Scientist: The target is a phage gp6-like head-tail connector protein from an unclassified Microbacterium, possibly just one domain of it. The site is a largely helical surface with adjoining loops.

Target sequence: MITLADLKAYLDIESTKDDPFIGACAATADALLGAYVGDAVVPEVILERAALEVGAELFIRRATRGANAGQIGTLEGPTFRTARDPLTGVYAMLAPFVGPGVA

Starting minibinder, 90 residues: SREELRRRLEEIEREAERIYEAEERGEDTSLAFERAASQLEEIEEEIRGEMSARAQEAVRILEKGAEASEDRLFYLFDVILIIRAVLNRQ

Here is the predicted structure of the unmutated complex.
Amino acid sequence: MITLADLKAYLDIESTKDDPFIGACAATADALLGAYVGDAVVPEVILERAALEVGAELFIRRATRGANAGQIGTLEGPTFRTARDPLTGVYAMLAPFVGPGVA
Amino acid sequence: SREELRRRLEEIEREAERIYEAEERGEDTSLAFERAASQLEEIEEEIRGEMSARAQEAVRILEKGAEASEDRLFYLFDVILIIRAVLNRQ
């Protein structure tokens, strides 16, 4: 759905030192969206935008060392949301095309 | 069973969270990580026939990245996400 270059541009990253992990985030986003969407027909531009959002979420999780620890200080326990559903932010944009949806 | 696989996956996720904590404390987590990664690979093998080619390739990339990186735990968390997505498909 998206390339390493697409995700780097979305993240505004020019350095190549994180390319292995950014590439892994792109691959993971493809896999997660593929599993969610299944055989549903989704416009390519919507899938690409969803993939960028999911890949960015996965990358940001590392950058903040589990968003909870970096964003909310030191009191939050180790039960972080590093394994939280990264598709949360894209369900609304996919909903018209996946599942029961709009007629 | 699929329910048993989900339970095993949840146990691995909790272990990964404990490994994260231990790394925050500066502890050596190498053995615990290798055990968690091995257990996760066992589940991946059991469900490989249900995984798309893209999902299989993503897991391969992630597992290789985990072997060679200080970010190994985040690669492991991403494998967990993919396997959960496969197990949760109807």
């Amino acid at each position: 759905m998206i390339t390493l270059a697409d995700l780097k541009a979305y993240l505004d990253i020019e350095s190549t030192k994180d390319d292995p992990f950014i590439g892994a985030c792109a691959a993971t986003a493809d896999a997660l969206l593929g599993a969610y969407v299944g055989d549903a027909v989704v416009p390519e531009v919507i899938l690409e935008r969803a993939a960028l959002e999911v890949g960015a979420e996965l990358f940001i999780r590392r950058a903040t060392r589990g968003a909870n620890a970096g964003q909310i200080g030191t009191l939050e326990g180790p039960t972080f949301r590093t394994a939280r559903d990264p598709l949360t932010g894209v369900y609304a944009m996919l909903a018209p095309f996946v599942g029961p949806g709009v007629a | 069973s699929r329910e048993e696989l989900r339970r095993r996956l949840e146990e691995i996720e909790r272990e990964a969270e404990r490994i994260y904590e231990a790394e925050e404390r500066g502890e050596d987590t190498s053995l615990a990580f290798e055990r968690a990664a091995s257990q996760l690979e066992e589940i991946e093998e059991e469900i490989r026939g249900e995984m798309s080619a893209r999902a299989q390739e993503a897991v391969r990339i992630l597992e290789k990245g985990a072997e060679a990186s200080e970010d190994r735990l985040f690669y492991l968390f991403d494998v967990i996400l993919i396997i959960r997505a496969v197990l949760n498909r109807q």

Colleague: All the structures and binding outcomes here are computed rather than measured. The binder starts with its third and fourth helices against the target's helices, and its first helix beside target R65.

Scientist: Characterise the effect of F74H on binding.

Colleague: Neutral: predicted binding is about the same. Binder F74, on helix 4, lies against target F21, R61, R62 and R65. Histidine, also a flat ring, keeps these apart from R61, while binder E24 loses its salt bridge to R65. The template, our best design so far, stays.

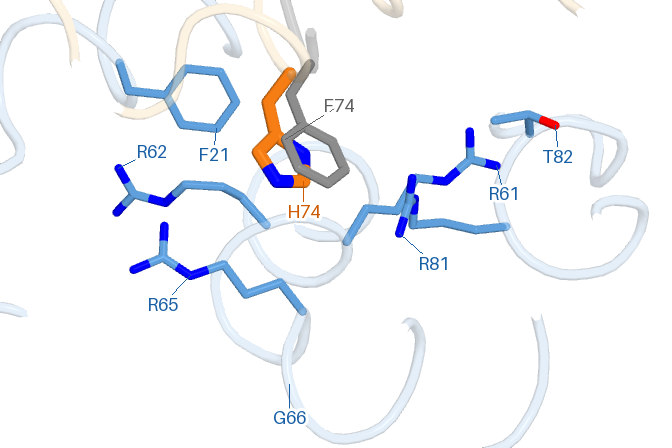
F74H beside target F21, R61, R62 and R65, with the old side chain gray, the new one orange and target residues blue. The close-ups each come from a single predicted structure, whose polar contacts are dashed; the text follows the consensus of the predictions, so the two can differ.

Scientist: I'm thinking about E17D/E24Q/A58K. Worth it?

Colleague: Probably not; binding is predicted to fall sharply, with no reliable pose. In the template, binder E17 grazes target F80, E24 pairs with target R65, and A58 on helix 3 rests on target A27. Lysine may be too bulky for that close fit, but no swap can be blamed alone.

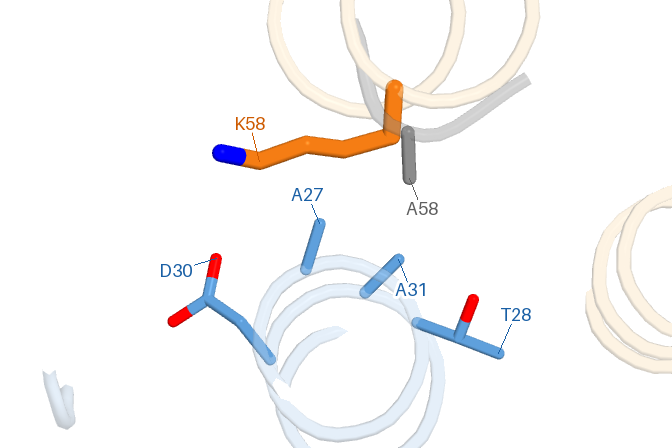
A58K with target A27, T28, D30 and A31.

Scientist: How does Y20L change affinity?

Colleague: It is predicted to raise it, so this becomes the template. Binder Y20, on helix 1, touches target R65 and F80 and hydrogen-bonds to the R65 backbone. Leucine keeps only the packing on R65. Binder L62 gains target A24, but binder E23 and E24 lose their R65 salt bridges and F77 leaves target T82. Those losses don't explain a gain; perhaps a smaller residue lets the helices settle better.

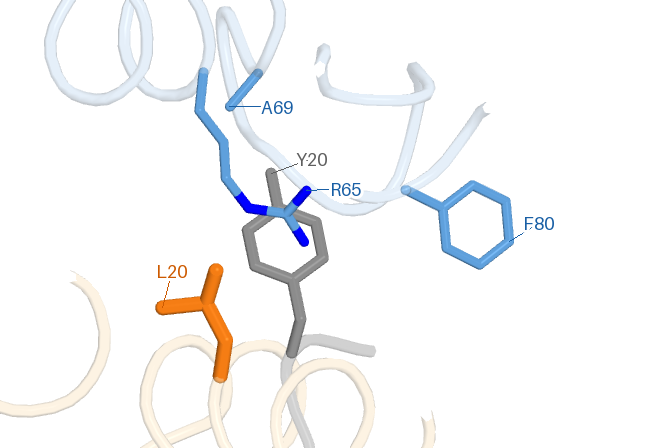
Y20L with target R65, A69 and F80.

Scientist: Is E24Q/R54S/I82V likely to be harmful?

Colleague: No, it is predicted to help, and all three swaps carry forward. Binder E24 only brushes target R65, whereas glutamine rests on target A69. Shortening binder R54 to serine nearly removes its contact with target D30 and A31. On helix 4, valine keeps isoleucine's contact with A31 but gives up T28. Less bulk may suit that flat stretch, though the credit can't be divided.

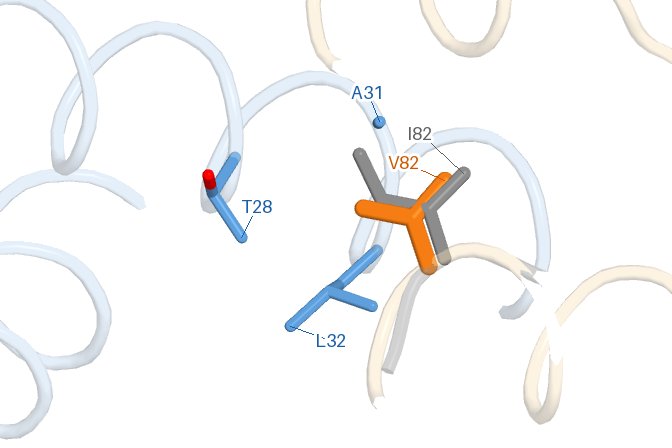
I82V with target T28, A31 and L32.

Scientist: Is D71N harmful or helpful?

Colleague: Harmful, by the prediction. Binder D71, in the loop before helix 4, leans on target R62 and forms a salt bridge with it. Asparagine is similar in size but uncharged, and hardly reaches R62, suggesting that the charge matters.

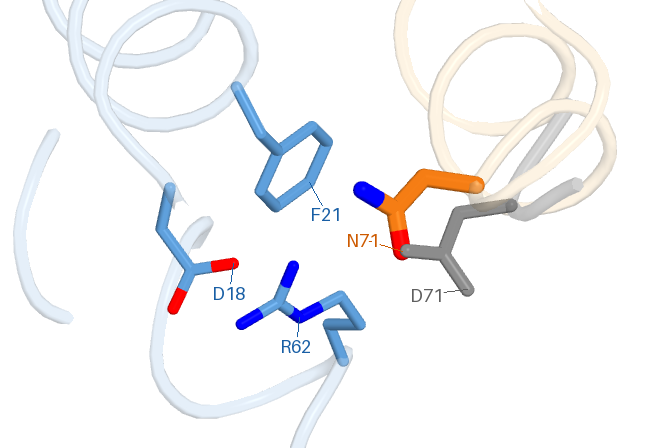
D71N with target D18, F21 and R62.

Scientist: Would ordering E13R/Y75R/L81V give me a better binder?

Colleague: No, a much worse one is expected, and no dependable pose emerges. In the template, binder E13 pairs with target R84, Y75 covers target P20, F21 and A24, and L81 meets target L32 and P86. Adding arginines near an arginine-rich surface while trimming nonpolar packing could all contribute.

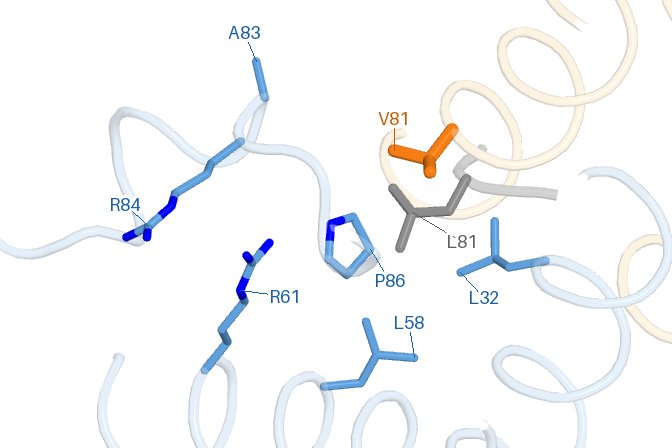
L81V with target L32, R61 and P86.

Scientist: What is the effect of F74H/L81D?

Colleague: Strongly unfavourable in the model. The pose shifts, and binder H74 touches only target R62, losing F21 and R65. Binder D81 still meets target L32 and P86, but helix 3 slides from target A24 and A27 toward A31 and A35, and binder Y75 loses its hydrogen bond to the F21 backbone. F74H alone is neutral on the earlier template, so I suspect the short, charged aspartate on a nonpolar patch, or the combination.

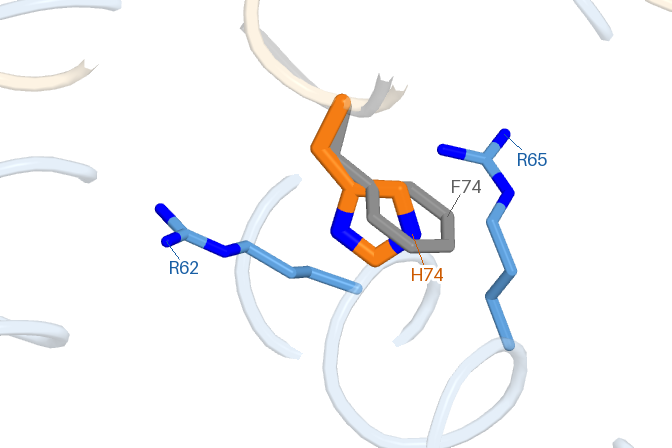
F74H with target R62 and R65, the old binder laid onto the new pose.

Scientist: Is E13A/L62M worth trying?

Colleague: Probably not; predicted binding drops. Alanine removes binder E13's salt bridge with target R84. At binder position 62, on helix 3, methionine skims target A24 and T28 just as leucine does. Binder E17 picks up target F80. The lost bridge is a plausible cause, but isn't isolated.

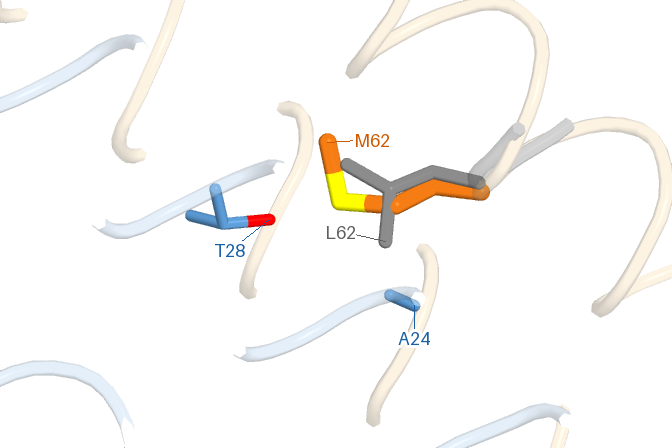
L62M with target A24 and T28.

Scientist: What does D78L do to affinity?

Colleague: It is predicted to lower it. Binder D78, in the middle of helix 4, touches target T28. Leucine adds target F21, A24 and L58, and binder E13 gains target T82. That looks like better nonpolar packing, so the contacts don't account for the loss.

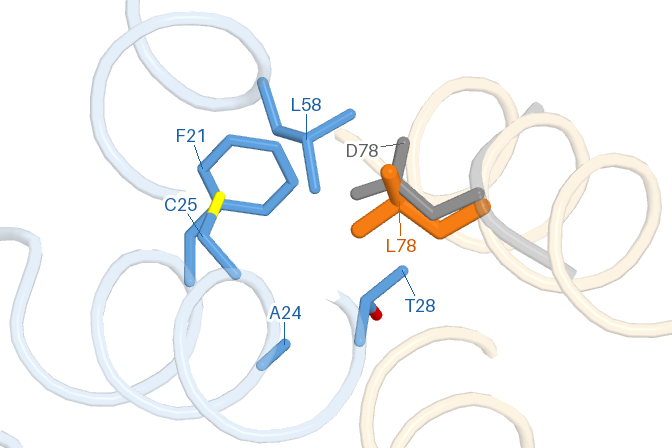
D78L with target F21, A24, T28 and L58.

Scientist: Is L20E/A85H likely to hurt?

Colleague: Yes, the predicted harm is large. Binder L20 rests on target R65, but in a shifted pose the glutamate hydrogen-bonds to target T79 and pairs with target R81. Binder A85 barely reaches target L32 and A35, whereas histidine presses on L32. Either the new charge or the added bulk might displace the binder.

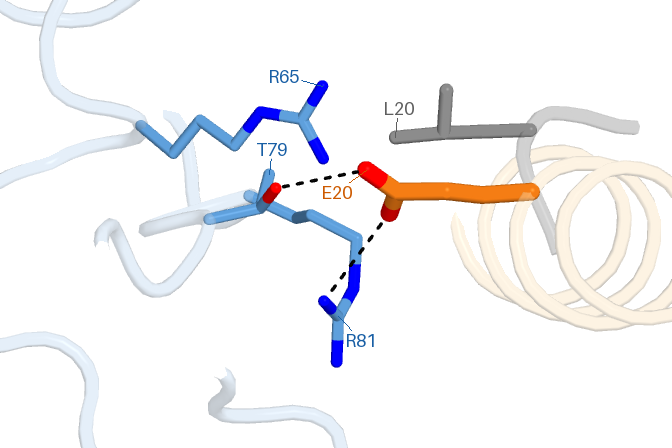
L20E with target R65, T79 and R81.

Scientist: L81H: harmful or helpful?

Colleague: Neither, as modelled. Histidine keeps binder L81's packing on target L32 and P86 and adds a hydrogen bond to target R61, while binder E17 gains target F80. The bond may offset putting a polar ring there. The template keeps leucine.

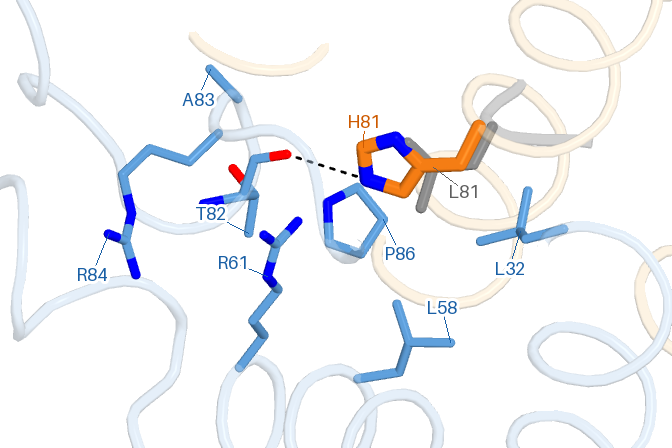
L81H with target L32, R61 and P86.

Scientist: Would L20N give me a better binder?

Colleague: No, a predicted equivalent, so L20 stays. Asparagine mostly gives up leucine's contact with target R65, while binder E23 regains its salt bridge there. Leucine's advantage over tyrosine may therefore owe more to size than to hydrophobicity.

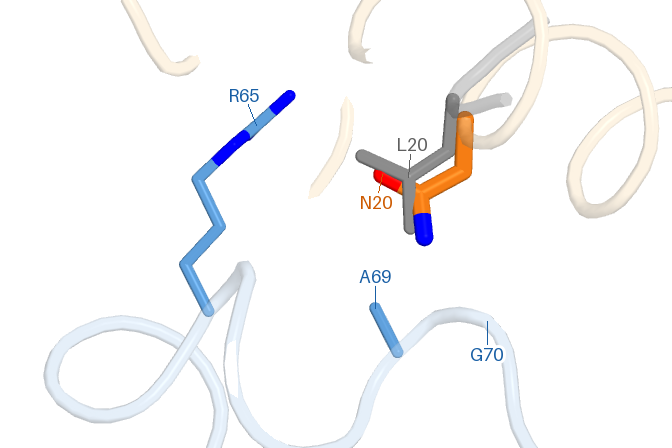
L20N with target R65, A69 and G70.

Scientist: Characterise the effect of D78L/L81E/R89A.

Colleague: Neutral in the prediction, and the template is unchanged. Binder L78 spreads from target T28 to F21, A24, C25 and L58. Binder E81 keeps target L32 and P86 and forms a salt bridge with R61, and binder A85 gains L32. Alanine at binder position 89 loses arginine's hydrogen bond to the target A35 backbone, and binder D71 and F74 lose packing on target R62 and R65, respectively. Since D78L alone is unfavourable, something seems to compensate, possibly the new bridge.

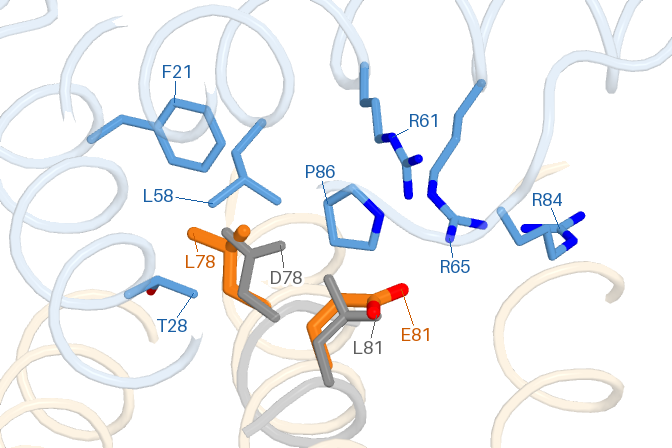
L81E and D78L with target F21, T28, L58, R61 and P86.

Scientist: I'm considering E50S/L62N. Worth it?

Colleague: Probably, yes. A gain is predicted, and this variant becomes the template. Binder position 50, on helix 2, has no stable target contact with either residue. Binder L62 only skims target A24 and T28, whereas asparagine hydrogen-bonds to T28. Giving that threonine a polar partner is the likelier explanation, though the swaps come together.

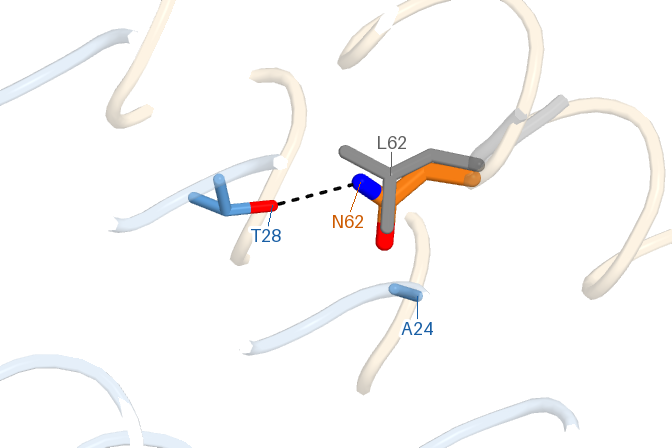
L62N with target A24 and T28.

Scientist: How does L20D/F74D change affinity?

Colleague: Predicted affinity falls. Binder position 20 trades target F80 for a salt bridge with R65. Binder D74 pairs with target R62 and R65 and still touches F21, but loses R61. Binder E21 leaves target F80, and binder F77 moves from target T82 to R65. The exposed bridges may not repay the lost nonpolar packing.

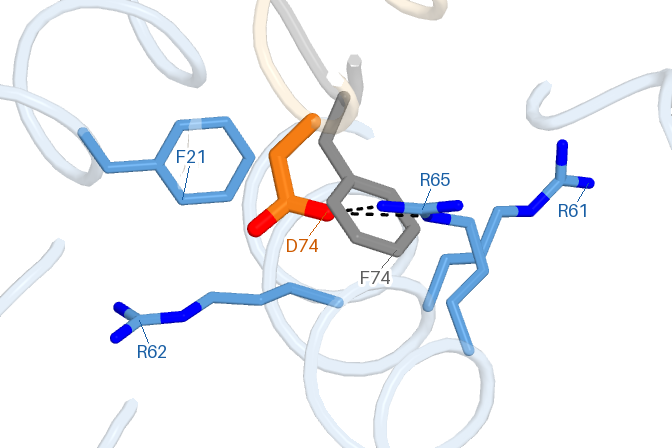
F74D with target F21, R61, R62 and R65.

Scientist: Is Y75E likely to be harmful?

Colleague: Yes, harm is predicted. Binder Y75, on helix 4, covers target P20, F21 and A24 and hydrogen-bonds to the F21 backbone. Glutamate merely brushes F21 and R62, so this nonpolar patch appears to prefer the ring.

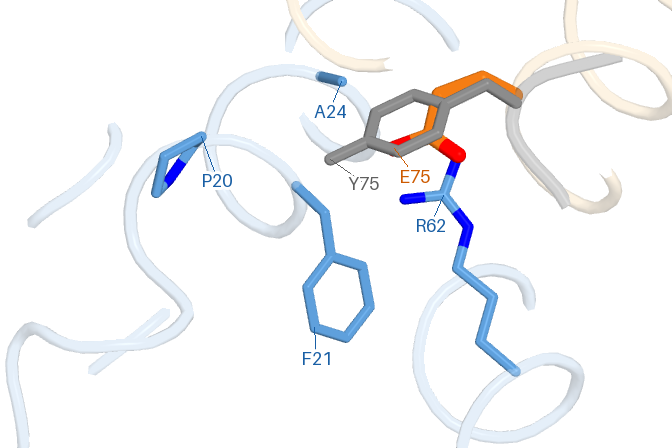
Y75E with target P20, F21, A24 and R62.

Scientist: Which design comes out best, and what does this target want?

Colleague: The best carries Y20L/E24Q/E50S/R54S/L62N/I82V, with a confidently modelled interface and far better predicted binding than the start.

Its sequence: SREELRRRLEEIEREAERILEAEQRGEDTSLAFERAASQLEEIEEEIRGSMSASAQEAVRINEKGAEASEDRLFYLFDVILVIRAVLNRQ

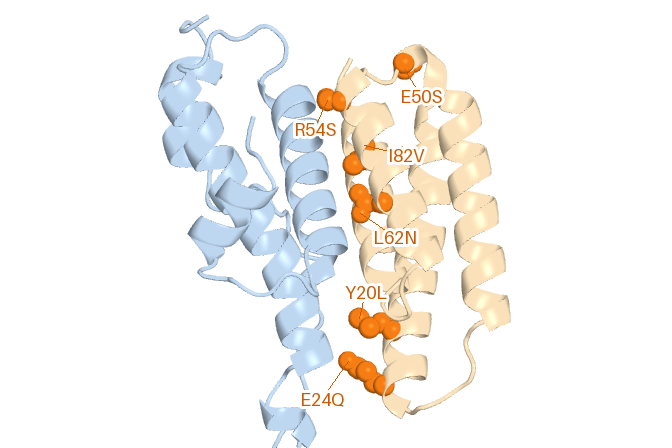
The final complex, with the target pale blue, the binder pale orange and side chains that differ from the start as orange spheres.

Colleague: The predictions favor an interface built on helix 4, with rings at binder 74 and 75 around target F21, and a negative charge at binder 71 for target R62. Binder 78 does better as aspartate than as leucine alone. Binder 81 covers target L32 and P86, and tolerates a polar residue that reaches target R61.

They also favor leucine or asparagine over tyrosine at binder 20. With less certainty, since these swaps come in groups, they favor small residues at binder 58 and 82 against target A27 and A31, and a hydrogen-bonding residue at binder 62 for target T28. Avoid neutralising binder 71 or replacing the rings with acids, and be wary of aspartate at binder 81. Extra contacts or salt bridges alone don't ensure better predicted binding.